# Mutating a minibinder against an I36 peptidase inhibitor

The target is a Microbacteriaceae protein of peptidase inhibitor family I36, possibly a single domain of it. Its site consists of strands rich in aromatic residues, bordered by loops and a helical segment.

Target sequence: MASAVALTALLVGMSATAGPASAAEPAAQSCSYDLGTRTLVCVDPGEDLNRAVLEQTHLLVVTPPAQPDALAGAAPADRLLPAGVRATFVQSQLYDDAGYGGSFFQITNSSACNGSTTWYFGPLGSVGWSGRVSSFKSFSGCSTKLWQGTGYTGASYGYAVNASSLGSMNDQANSVTLR

Starting binder, 63 residues: MDLKNIDFDSLNLDELVEVFEQLSEEYGVIFIFPVKGDQSFEEAFREELKKETKEVMERERKQ

In silico complex, binder last:
Amino acid sequence: MASAVALTALLVGMSATAGPASAAEPAAQSCSYDLGTRTLVCVDPGEDLNRAVLEQTHLLVVTPPAQPDALAGAAPADRLLPAGVRATFVQSQLYDDAGYGGSFFQITNSSACNGSTTWYFGPLGSVGWSGRVSSFKSFSGCSTKLWQGTGYTGASYGYAVNASSLGSMNDQANSVTLR
Amino acid sequence: MDLKNIDFDSLNLDELVEVFEQLSEEYGVIFIFPVKGDQSFEEAFREELKKETKEVMERERKQ
């Protein structure tokens, strides 16, 4: 259970499958990366990503809107969950295709955005997402900014809650900030 | 850049980005860090790079 990567390496006969799918075919998979625990979970097309996250990491993915009501943003999810399960909040979903289509890279964190802390994440190449983003949605009170440079430099798109297309930043992003 | 002998306090932002890129490309570092509203980004970035460089160099020494 500890990590999908470590468990695939430890699964005796099963590690011989196309096991580390995130390494072999990153363009076809959708993935979720939790900033609080630094855990990556990927699934093949058609599989339930958030269920895989729960089963592999014991994190229950919660998806409040970008402008949540106070009750939704302050939900006491941990108090209502089975023992050993913790909520994690979607902050952004980065999509391979315009119009929120294709596979996606989901970023979760232990909290919603609060307007005063900016989270810096990257390079996207380290998780197989360099130059792939064509649209995005933000959640949990967050807005997303994409950067052409890996070090939060160069051309950018954002901050925006949603972007169904990125114009000149299409397929150019290499780092992300969330606030 | 020579990661064992960096004087981080002397680096400008462009040089900090070079260290960032070297850590990610050569050692696979994934950067996640918060910057609060009362922090300078450059100061937070410098401190994050110091931390990650130290961790990478300790990991390499033990191998």

The binder lays a strand along target residues T118 to G122, with support from two helices. All structures and outcomes here come from computational prediction, not from measurement. Every mutation is in the binder, and each design is compared with the parent sequence, the best design so far.

## Design 1: P34K

Q: Binder strand residue P34 rests against target W119. What does lysine do here?

A: It is predicted to be strongly deleterious. K34 still touches target W119 and adds T117, so the cost may lie in losing proline's rigid ring.

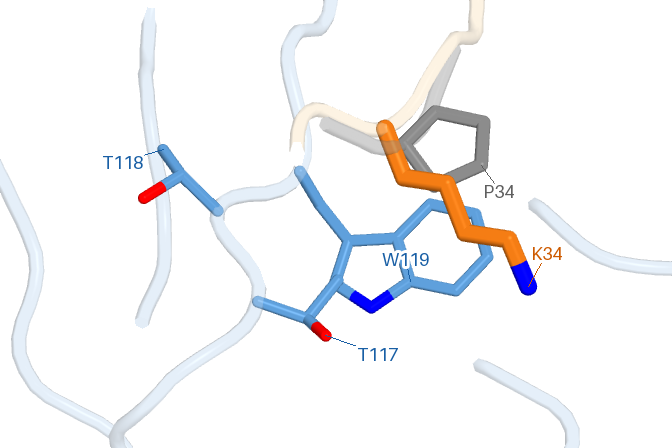
P34K beside target T117, T118 and W119, with the old side chain gray, the new one orange and target residues blue. These views use one predicted model apiece and draw its polar contacts as dashes; a bond that most other predictions lack is treated as absent in the text.

## Design 2: I30V, I32D

Q: Binder I30, in a loop, touches target Y33 and S126, while strand residue I32 nestles among target Y33, L35, R38, W119 and F121. How do valine and aspartate fare?

A: The modelled interaction gets much weaker. D32 forms a salt bridge with target R38 but leaves W119 and F121. Burying a charge may be costly, though V30 could contribute.

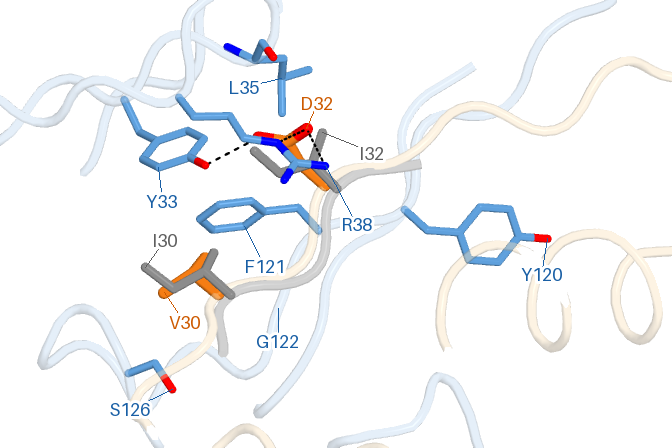
I32D and I30V near target Y33, L35, R38, F121 and S126.

## Design 3: V35H

Q: Binder V35 pairs its backbone with target T118 and leans on Y120. Can histidine take its place?

A: The mutation is predicted to be highly deleterious. No reliable binding pose emerges, perhaps because the larger, polar ring disturbs strand pairing.

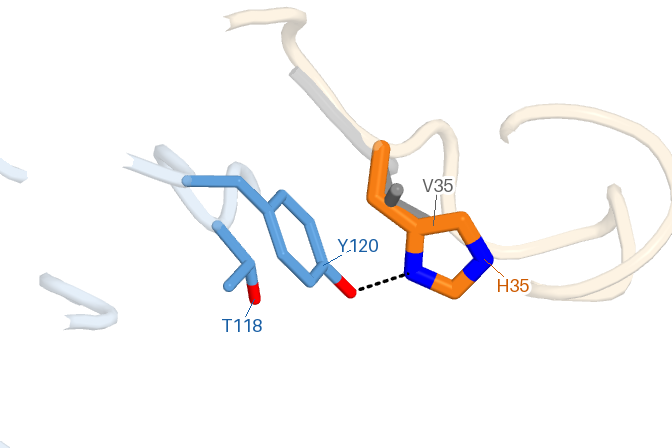
V35H with target T118 and Y120.

## Design 4: I30L, E52Q

Q: Binder I30 touches target Y33 and S126, and binder E52, in the second helix, grazes target R38. What follows from two conservative mutations?

A: The modelled interaction gets weaker. L30 adds contact with target F121 and G122, but its backbone hydrogen bond to target R38 disappears, as does the bond from binder E21 to target T150. Neither mutation can be blamed alone.

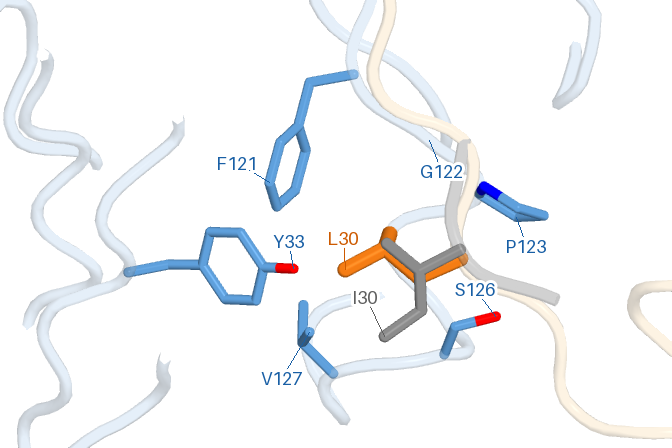
I30L among target Y33, F121, G122 and S126.

## Design 5: I30M, F33Y, F45Y

Q: Binder I30 meets target Y33 and S126, binder F33 lies against target Y120 and Y152, and binder F45 brushes that same Y152. What happens with a methionine and two tyrosines?

A: Together they are predicted to be strongly deleterious. The binder cannot be placed with confidence, leaving the cause unclear.

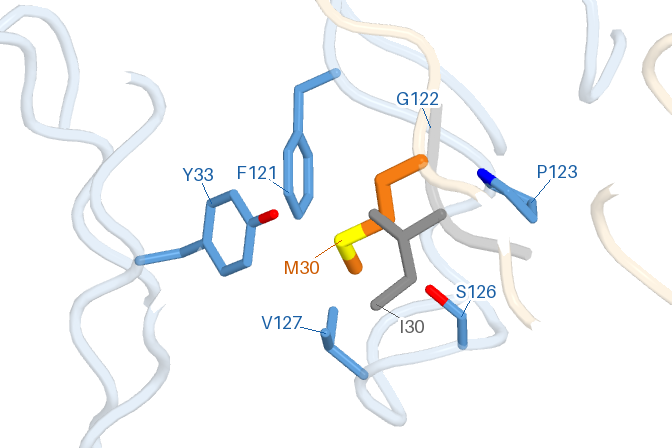
I30M near target Y33, F121, S126 and V127.

## Design 6: F20E

Q: Binder F20, in the first helix, covers target P123, T150, G151 and Y152. How does glutamate compare?

A: The modelled interaction gets stronger, and F20E enters the parent sequence. E20 stays against target P123 and hydrogen-bonds to T150. Binder V17, E21 and S24 gain contacts with target G151, T150 and S126, respectively. Removing the bulky ring may let the helix settle.

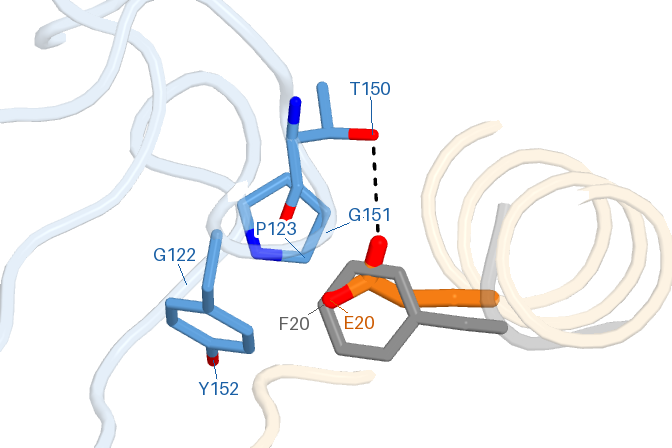
F20E beside target P123, T150, G151 and Y152.

## Design 7: V29I, F31Y, F45H

Q: Binder V29 and F31 make backbone hydrogen bonds to target S126 and G122, while binder F45 skims target Y152. What if all three change?

A: A much weaker interaction is predicted. Both backbone bonds survive, but H45 has no stable target contact, and binder E20 loses its hydrogen bond to target T150. The combination may shift the first helix.

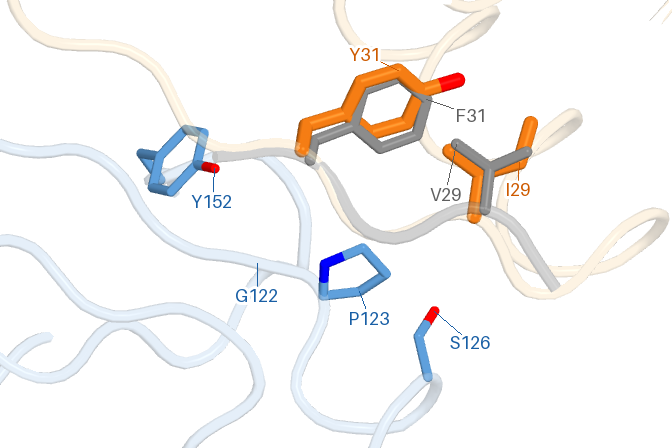
F31Y and V29I with target G122, P123, S126 and Y152.

## Design 8: V17N, I30Q, I32Q

Q: Binder V17 touches target G151, and binder I30 and I32 share the patch around target Y33 and F121. How do polar amides fare?

A: They are predicted to be highly deleterious as a set. No dependable pose remains, plausibly because amides cover a hydrophobic surface poorly.

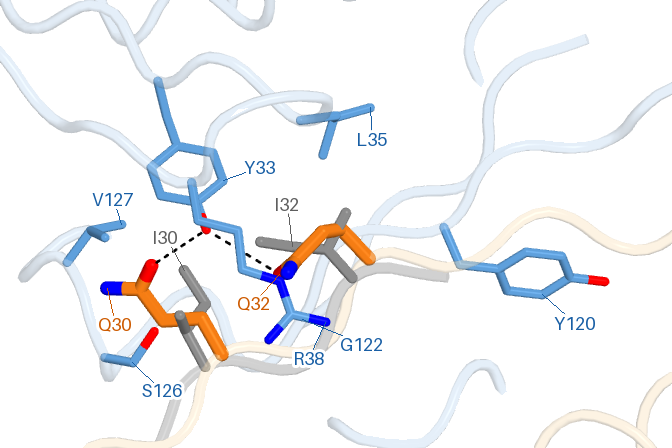
I32Q and I30Q near target Y33, L35, R38 and V127.

## Design 9: P34K

Q: Binder P34 still sits on target W119. What does lysine do now that the binder carries E20?

A: The modelled interaction weakens. K34 again reaches target T117 and W119, but a flexible chain probably replaces proline poorly.

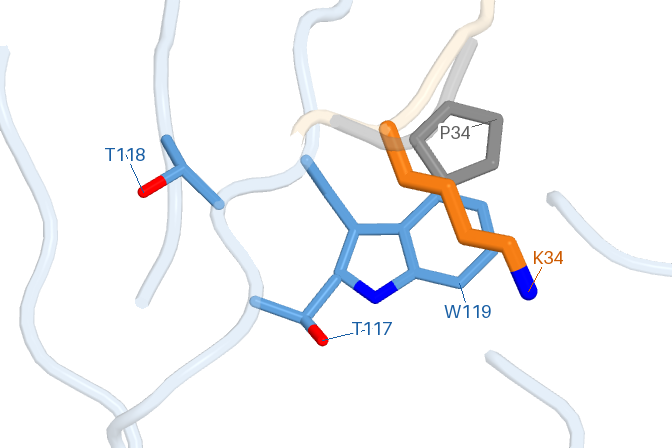
P34K with target T117, T118 and W119.

## Design 10: E20R

Q: Binder E20 touches target P123 and hydrogen-bonds to T150. What does reversing its charge do?

A: Arginine is predicted to be strongly deleterious. The binder's placement becomes uncertain, and either the length or the positive charge could be responsible.

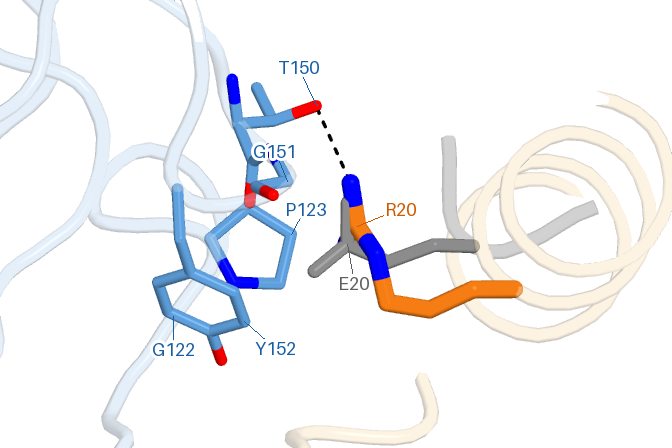
E20R beside target P123, T150 and Y152.

## Design 11: E20L, I32A, F33Y

Q: Binder E20 bonds to target T150, binder I32 spans the patch around target F121, and binder F33 meets target Y120 and Y152. How do leucine, alanine and tyrosine compare?

A: The trio is predicted to be beneficial and is carried forward. L20 touches target P123 and T150 without the hydrogen bond. A32 retains target Y33 and F121 in a smaller footprint, and binder Y33 keeps phenylalanine's contacts. These contacts neither explain the gain nor single out a mutation.

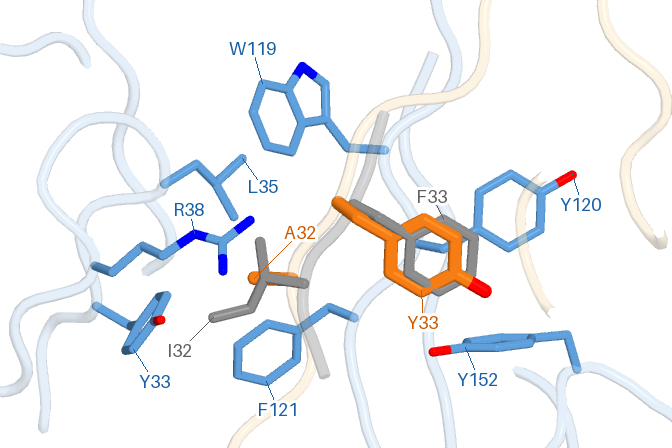
I32A and F33Y among target Y33, Y120, F121 and Y152.

## Design 12: P34K

Q: Binder P34 remains against target W119 in the altered strand. Does lysine suit this setting?

A: The modelled interaction gets far weaker. K34 adds target T117, but binder L20 loses target T150 and binder A32 loses target Y33. Proline may help position the wider interface.

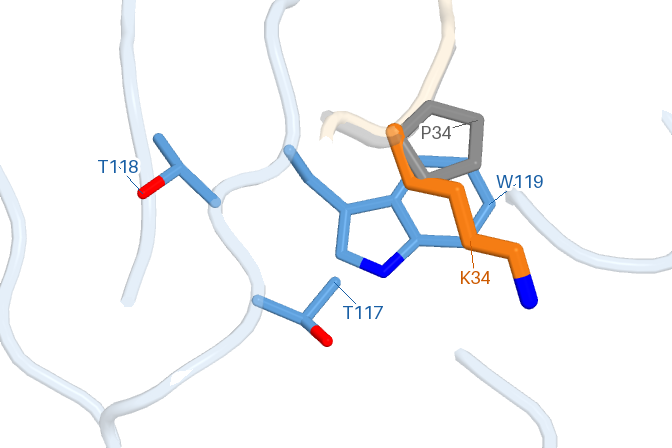
P34K next to target T117, T118 and W119.

## Design 13: L16M, Y33F

Q: Binder L16, in the first helix, makes no lasting target contact, while binder Y33 lies on target Y120 and Y152. What comes of introducing methionine and restoring phenylalanine?

A: The modelled interaction strengthens, and both mutations join the parent sequence. Unchanged contacts leave the gain unexplained. M16 might improve internal packing, or the ring might fit better without its hydroxyl.

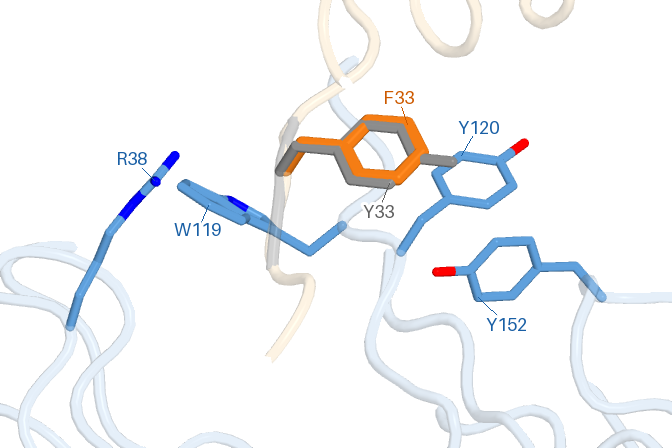
Y33F with target W119, Y120 and Y152.

## Design 14: E21R, F31W, E52I

Q: Binder E21 hydrogen-bonds to target T150, binder F31 pairs with target G122, and binder E52 now forms a salt bridge with target R38. What does replacing them do?

A: The combination is predicted to be strongly deleterious. W31 gains a hydrogen bond to target Y152, but R21 and I52 disengage, binder A32 leaves target Y33 and F121, and binder F33 leaves target Y152. Those losses probably outweigh the new contacts.

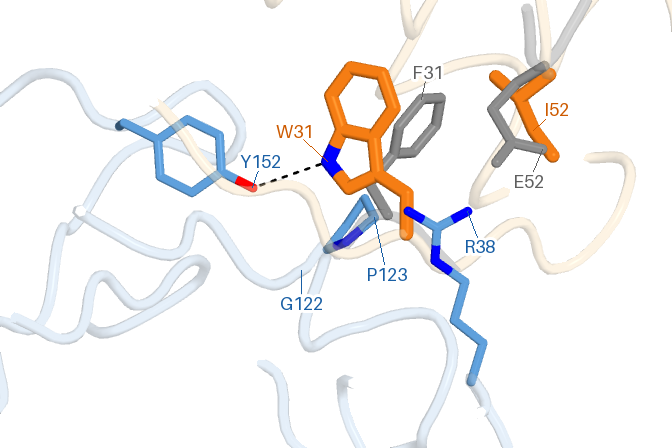
F31W and E52I near target R38, G122 and Y152.

## Design 15: V17T, E52Q

Q: Binder V17 touches target G151, and binder E52 pairs with the charge of target R38. How do similarly shaped replacements fare?

A: They are predicted to be neutral and are not kept. T17 preserves its contact and Q52 loses the salt bridge, while binder L20 and F45 gain packing against target Y152, possibly compensating.

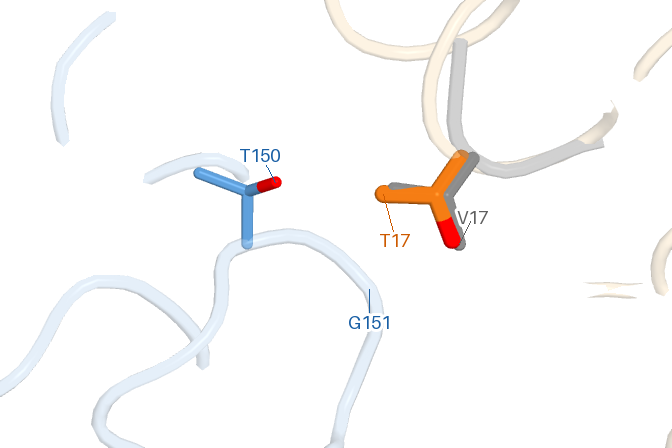
V17T beside target T150 and G151.

## Design 16: E48D

Q: Binder E48, in the second helix, also forms a salt bridge with target R38. Does shortening it matter?

A: The modelled interaction stays about the same, so the parent sequence stands. D48 keeps the bridge, suggesting that either acid can reach.

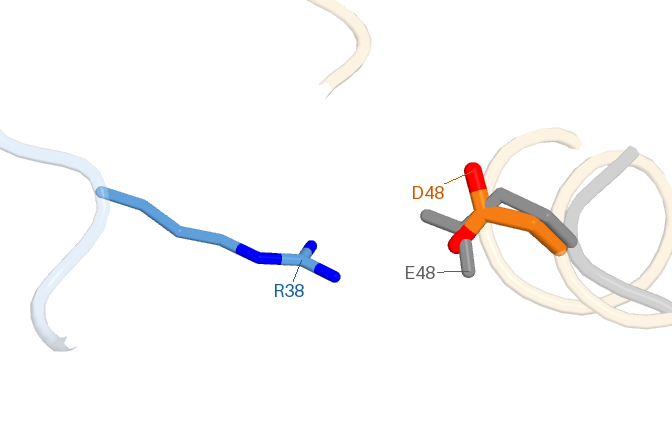
E48D with target R38.

## The resulting binder

Design 13 is the overall best. It differs from the start by L16M, F20L and I32A, and has a confidently modelled interface and a far stronger predicted interaction.

Final sequence: MDLKNIDFDSLNLDEMVEVLEQLSEEYGVIFAFPVKGDQSFEEAFREELKKETKEVMERERKQ

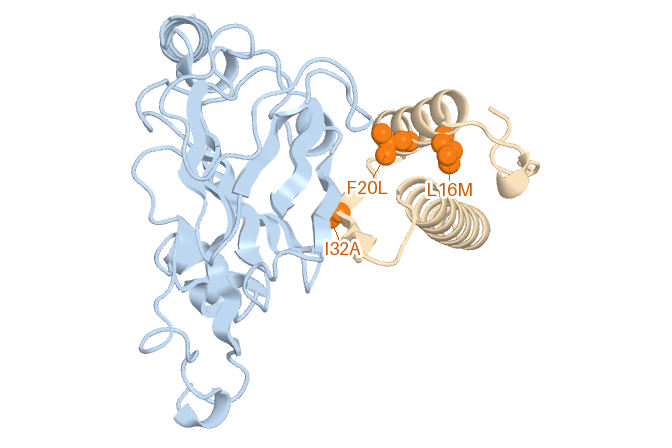
The final complex, with the target pale blue, the binder pale orange and side chains that differ from the start as orange spheres.

## What this target wants

The predictions favor a binder strand whose backbone at positions 31, 33 and 35 pairs with target G122, Y120 and T118. Along it, they prefer phenylalanine at 31, proline at 34 and valine at 35, with binder F33 and F41 against target Y120 and Y152. Nonpolar binder I30 and A32 cover target Y33 and F121.

At binder position 20, the predictions favor a medium-sized side chain: glutamate, or leucine, which is tested only alongside other mutations. Binder E21 supplies a hydrogen bond to target T150. Acids at binder 48 and 52 complement target R38, though the bridge from 52 appears dispensable.

In the binder, the predictions argue against arginine at 20, lysine at 34 and histidine at 35. Combined mutations also caution against polar side chains at 30 and 32 and larger aromatics at 31.